Side-chain swaps in a nanobody against a sulfurtransferase

The target, a sulfurtransferase from Gammaproteobacteria: MTQPEMTRNYTTIELDEDGFLLDPEKWNQELAATLAAHDGLILGEEHRELLLSLRDFYFTHGYAPQERHVCFFHQQDKYCLERLFHDQYREAWRLAGLPNPGEEYKSYM

The starting nanobody: QVQLQESGGGLVQPGGSLRLSCAASGSTFSSLDMGWYRQPPGKQREWVATIRSDGSINYADSVKGRFAISRDNAKNTVYLQMNDLKPEDTAVYYCNAAGKRLLSWGQGTQVTVSS

In silico complex, binder last:
Amino acid sequence: MTQPEMTRNYTTIELDEDGFLLDPEKWNQELAATLAAHDGLILGEEHRELLLSLRDFYFTHGYAPQERHVCFFHQQDKYCLERLFHDQYREAWRLAGLPNPGEEYKSYM
Amino acid sequence: QVQLQESGGGLVQPGGSLRLSCAASGSTFSSLDMGWYRQPPGKQREWVATIRSDGSINYADSVKGRFAISRDNAKNTVYLQMNDLKPEDTAVYYCNAAGKRLLSWGQGTQVTVSS
């Protein structure tokens, strides 16, 4: 979706108190790059492919993949998300525009 | 809620300069991370530069060395100094603000670099 649109309502994106996107349907690569740039991270091709993979997995299965599974699928080392996203899988999840994991994040880890 | 108003766009010859301004209101400006994005004709919006609340700065490779982002917290304003402009810099330029609970873009200001 190209921004801006004809209405100003498409120029504002709401986040929760932890910086997670409230409406996953509004995610795109531009938004991901925007969030990353504000964190001091410049997204490369490897980052973008992993973020899309996290989104595809989540919308297919309804839960977060194990880091090693998504990393190995992309022929990366088993800690690729921590390596590429400032040592935090949670940050990759946030940049992928996926729901705030909260208690589920602790269970996954 | 943050409201953003860009200004300073216009028509300029290749090699020329422009300074864009973006006035922010509706939030504590000094806590916002600010950025500039642009949308070239027929293309998707792309990131240009970011200046965070702590003063740290990043640029896209395509503008590094030619553009300079800065902020004036007393005036609630972020600036983009654009030097050595090229036809490829032609785009609508948008200001962006990232607060704790909101990402906002302004309405944009047109920059046209043409002979």

The site combines a target strand (T12 to D16), its flanking loops and a helical face bearing E30, T34, A37 and H38. The binder's CDR3 pairs with the strand, while its CDR and framework side chains meet the helix.

All structures and binding outcomes here are computed, not measured. Numbering is sequential along each chain, without an antibody scheme. Swaps are always in the binder, and each candidate is compared with the parent sequence, the best design so far.

Were the binder to carry G35L and S104N, how would it fare? G35 grazes target H38, and S104 grazes target T11 and T12.

Result: Likely worse. No reliable binding pose emerges. Leucine may crowd a spot that suits glycine, though either swap could be responsible.

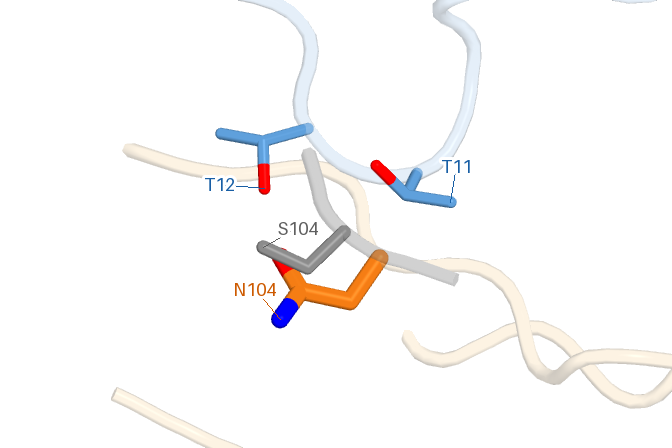
S104N near target T11 and T12, with the old side chain gray, the new one orange and target residues blue. Here and below, any dashes link polar atoms that lie close in one sampled model; the discussion ignores those that don't recur across predictions.

How should a candidate with D33N and S104T rank? D33 rests against target H38, and S104 lightly touches target T11 and T12.

Result: Above the parent in predicted binding, so both swaps carry forward. N33 adds a hydrogen bond to the backbone of target H38, while T104 stays peripheral. An amide can donate to a backbone carbonyl where aspartate cannot, which may contribute.

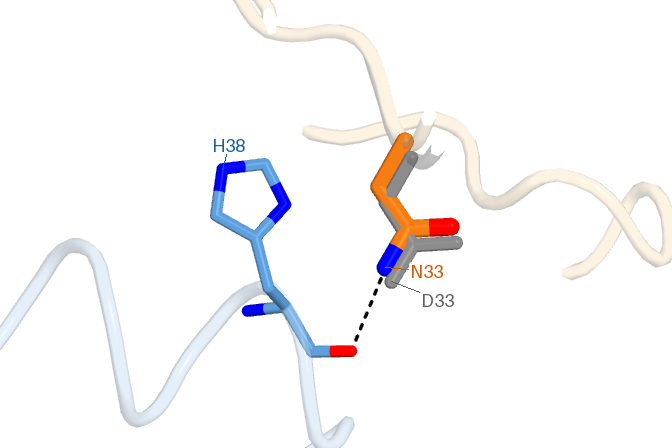
D33N beside target H38.

Do L102N and L103I improve binding? L102 contacts target E14. L103 forms a backbone hydrogen bond with target I13 and lies against I13 and L15.

Result: No, predicted binding stays about the same, and the parent stands. N102 only skims the strand. I103 keeps the backbone bond and contacts target L15, T34 and L35, suggesting that a similar aliphatic side chain fits.

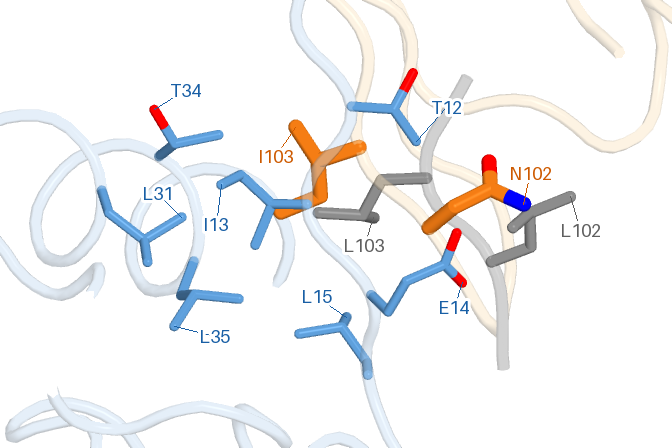
L102N and L103I with target T12 to L15, L31, T34 and L35.

Are R52A and N96Y harmful or helpful? R52 hydrogen-bonds to the backbone of target A37 and leans on H38. N96 hydrogen-bonds to target H38.

Result: Very harmful in the prediction, with no dependable pose. Alanine cannot reach the helix as arginine does, and tyrosine may fit poorly, but their effects cannot be separated.

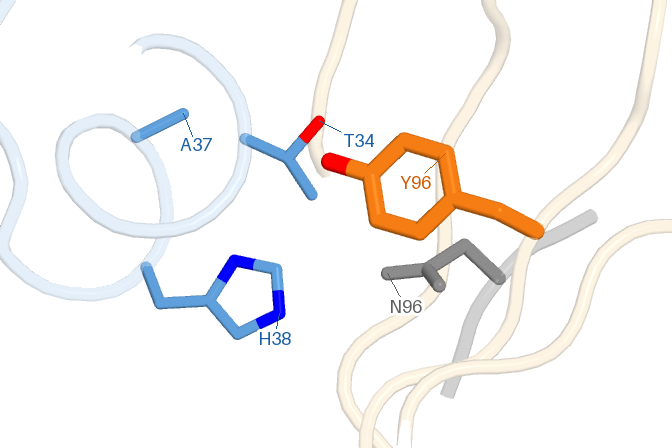
N96Y near target T34, A37 and H38.

Do N96F and L102I make a better binder? N96 bonds to target H38, and L102 touches target E14.

Result: No, it is predicted to be no different, so the parent stays. F96 settles against target T34, I102 meets target T12, and binder N33 gains a bond to target H38. These may offset the lost N96 bond, so a ring at 96 appears tolerable.

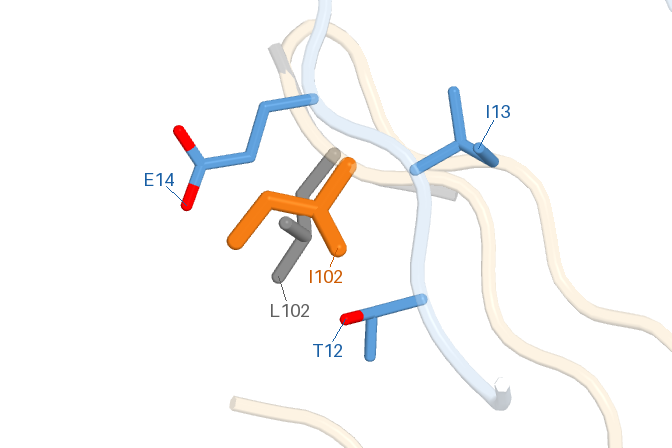
L102I beside target T12, I13 and E14.

Do N33D and R52K reduce affinity? N33 and R52 both lie against target H38, bonding to the backbone of H38 and A37 respectively.

Result: Yes, predicted affinity decreases. K52 bonds to the backbone of target H38, but D33 retains only a faint contact. This fits a preference for asparagine at 33 without isolating it.

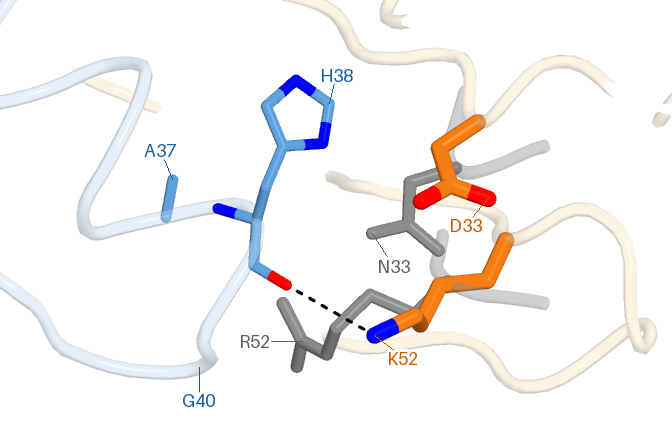
N33D and R52K near target A37, H38 and G40.

How would the binder fare with N33L and T50V? N33 bonds to the backbone of target H38, and T50 sits against target A37 and H38.

Result: Likely far worse, and the complex has no trustworthy pose. Both swaps remove polar groups, which this end of the helix may need.

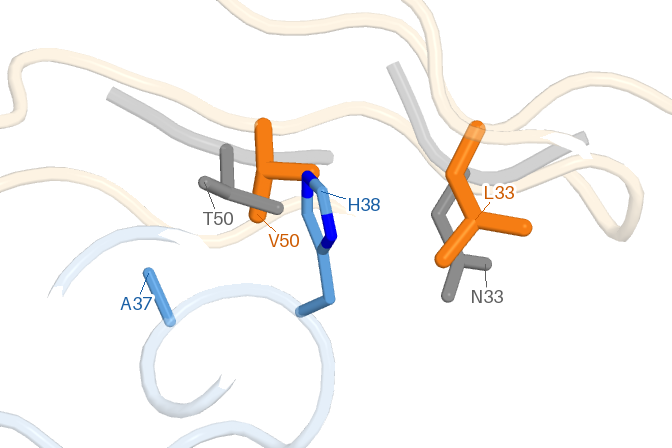
N33L and T50V near target A37 and H38.

Where should a candidate with N58H and L102H rank? N58 contacts target I42, and L102 contacts target E14.

Result: Below the parent in predicted binding. H102 touches target T12 and E14, but H58 finds no stable partner. Binder Y37 and R45 also lose hydrogen bonds, so the fit may loosen more widely.

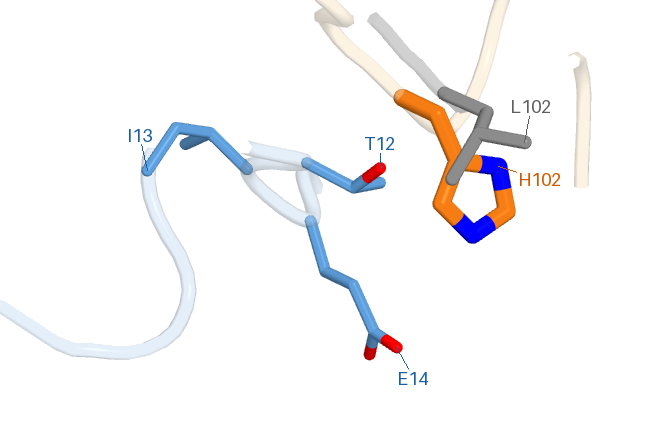
L102H beside target T12, I13 and E14.

Do L102W and L103Y strengthen binding? L102 meets target E14, while L103 pairs with target I13 and contacts L15.

Result: No, predicted binding is much worse, with no credible pose. Large rings may obstruct the pairing of CDR3 with the strand.

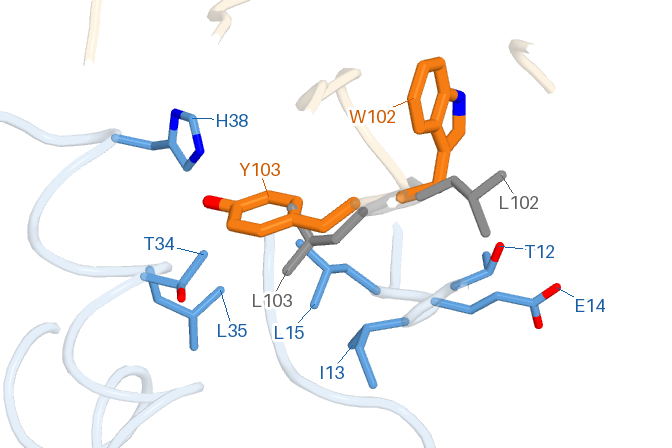
L102W and L103Y with target T12 to L15, T34, L35 and H38.

Do N96Y and L103F harm or help the complex? N96 bonds to target H38, and L103 lies against target I13 and L15.

Result: They are predicted to harm it greatly, leaving the pose unresolved. The space at 103 may be too tight for a ring, although N96Y also features in an earlier large drop.

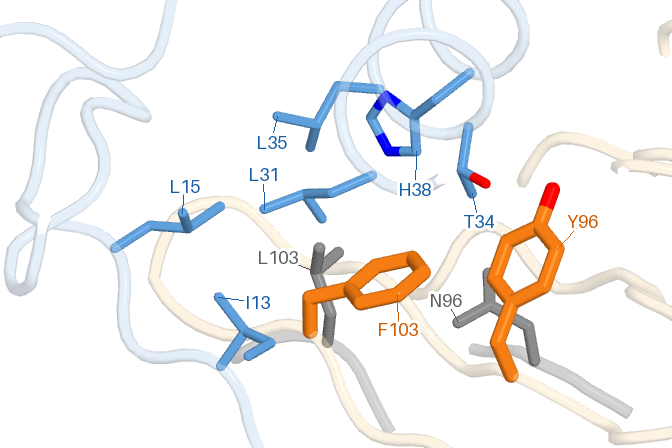
N96Y and L103F among target I13, L15, L31, T34, L35 and H38.

Is the binder better with R52Q and N58D? R52 bonds to the backbone of target A37 and touches H38. N58 rests on target I42.

Result: No, it is predicted to be far worse and has no convincing pose. Removing a positive charge while adding a negative one probably suits this acidic site poorly.

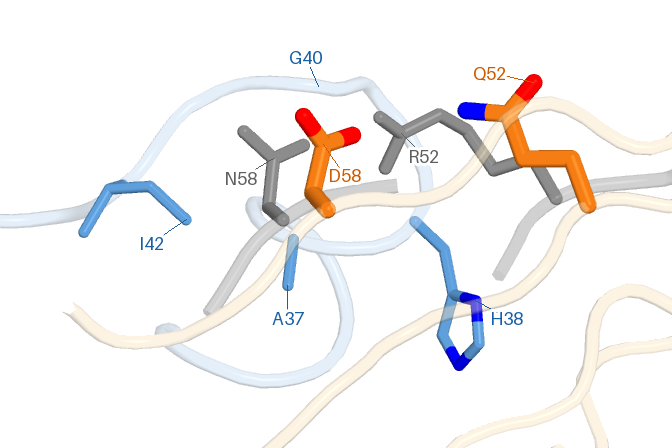
R52Q and N58D near target A37, H38, G40 and I42.

Do A98L and L102R reduce affinity? A98 touches target H38, and L102 touches target E14.

Result: No, predicted affinity increases, and this becomes the parent. L98 presents a larger nonpolar surface to target H38, while R102 contacts target T12 and forms a salt bridge with E14. Either could help.

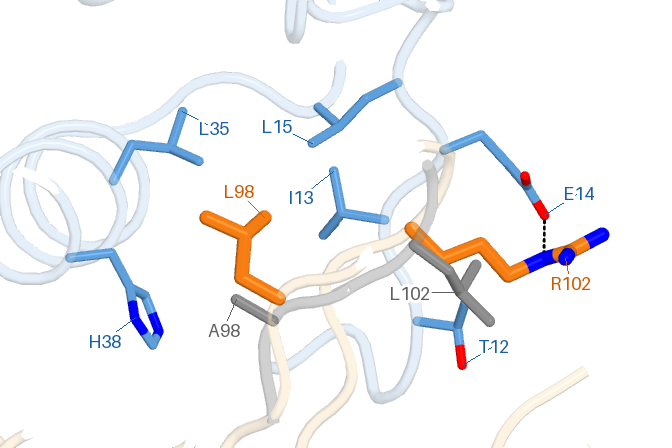
A98L and L102R with target T12 to L15, L35 and H38.

Were the binder to carry R101Y and R102Q, how would it fare? R101 pairs with the backbone of target L15 and forms a salt bridge with E17. R102 contacts target T12 and has a salt bridge to E14.

Result: Likely better, and both swaps carry forward. Y101 keeps the backbone bond and lies against target D16 and E17, while Q102 contacts target T12. The salt bridges vanish, suggesting that packing can substitute for charge pairing here.

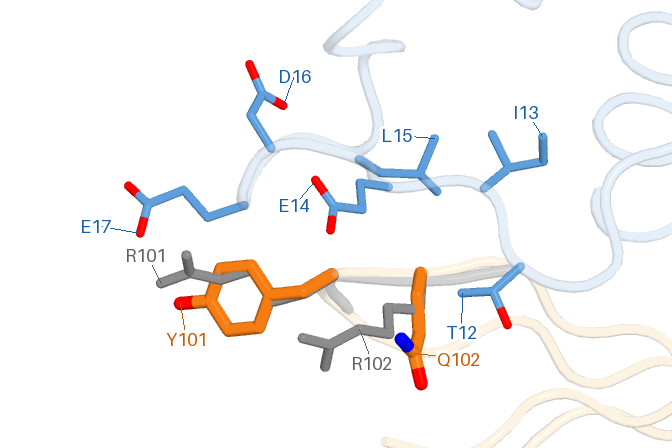
R101Y and R102Q along target T12 to E17.

How should a candidate with T50A and T104I rank? T50 contacts target H38, and T104 brushes target T11 and T12.

Result: Below the parent in predicted binding. A50 loses steady contact, while I104 remains marginal. The shortened side chain at 50 is the likelier cause.

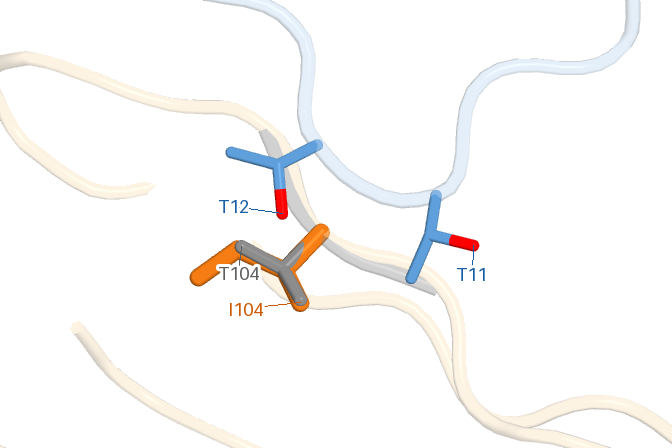
T104I beside target T11 and T12.

Do N58D and L103K improve binding? N58 now just grazes target G40. L103 pairs with target I13 and also contacts T34.

Result: No, predicted binding is far worse. The binder adopts another pose, with K103 against target Y63 and D58 faintly touching target K106. A charge at 103 probably suits the original nonpolar pocket poorly, though N58D may contribute.

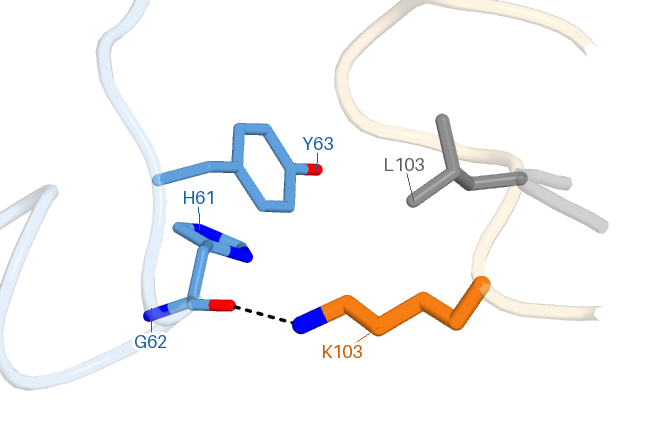
L103K near target H61, G62 and Y63, with the parent overlaid on the candidate's pose.

Are K100A and Q102G harmful or helpful? K100 lies against target E17, and Q102 against target T12.

Result: Harmful, as modelled. Both replacements only skim the target, despite a new hydrogen bond from binder T104 to target T12. Lost packing and glycine's flexibility may weaken the strand pairing.

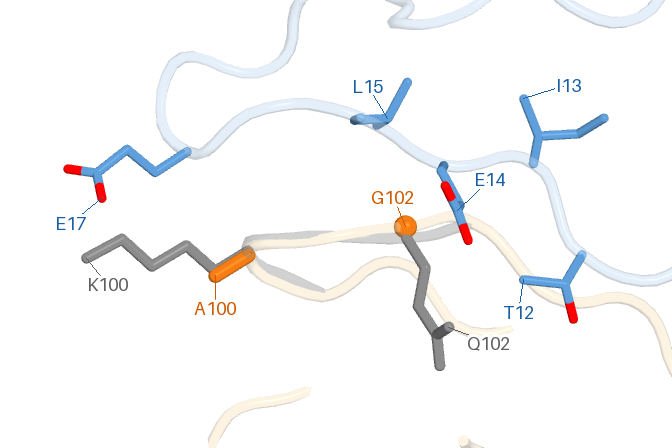
K100A and Q102G near target T12 to L15 and E17.

Do G35L and L103M make a better binder? G35 grazes target H38, while L103 pairs with target I13 and contacts T34.

Result: No, a worse one is predicted. M103 keeps the backbone bond and reaches target L31, T34 and L35. L35 of the binder meets target A37 and H38, but binder T50 loses its H38 contact, hinting at crowding.

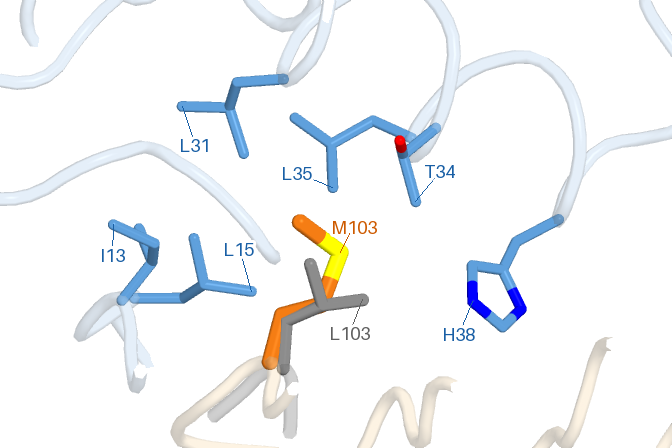
L103M among target I13, L15, L31, T34, L35 and H38.

The best design overall carries D33N, A98L, R101Y, L102Q and S104T: QVQLQESGGGLVQPGGSLRLSCAASGSTFSSLNMGWYRQPPGKQREWVATIRSDGSINYADSVKGRFAISRDNAKNTVYLQMNDLKPEDTAVYYCNALGKYQLTWGQGTQVTVSS

It is predicted to bind far better than the start, with moderate confidence in its interface.

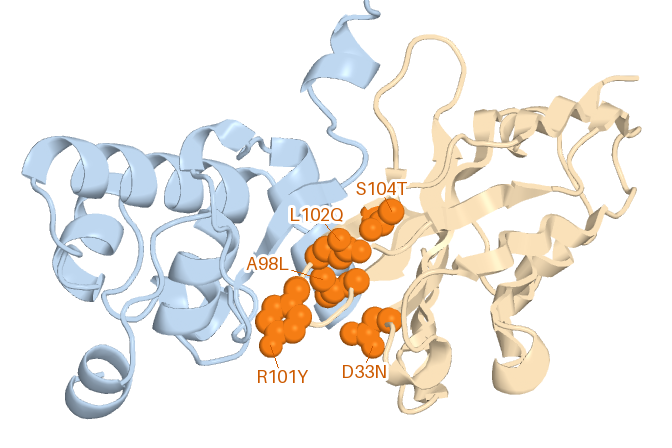
The final complex, with the target pale blue, the binder pale orange and changed side chains as orange spheres.

The predictions favor a CDR3 whose backbone at 101, 103 and 105 pairs with target L15, I13 and T11. Position 103 suits leucine or isoleucine, with K100 and Y101 covering target E17. Position 102 accepts varied side chains and needs no salt bridge.

At target H38, the favored arrangement is polar N33, T50, R52 and N96 alongside nonpolar L98, with glycine leaving room at 35. In the final model, R52 and N96 supply the hydrogen bonds there, while N33 only packs. Framework Y37, R45 and W47 hold target T34, E30 and A37 respectively.

The predictions argue against rings or charge at 103, leucine at 35, tyrosine at 96, aspartate at 58, and replacing T50 or R52. Since every swap comes with a partner, these preferences remain inferences.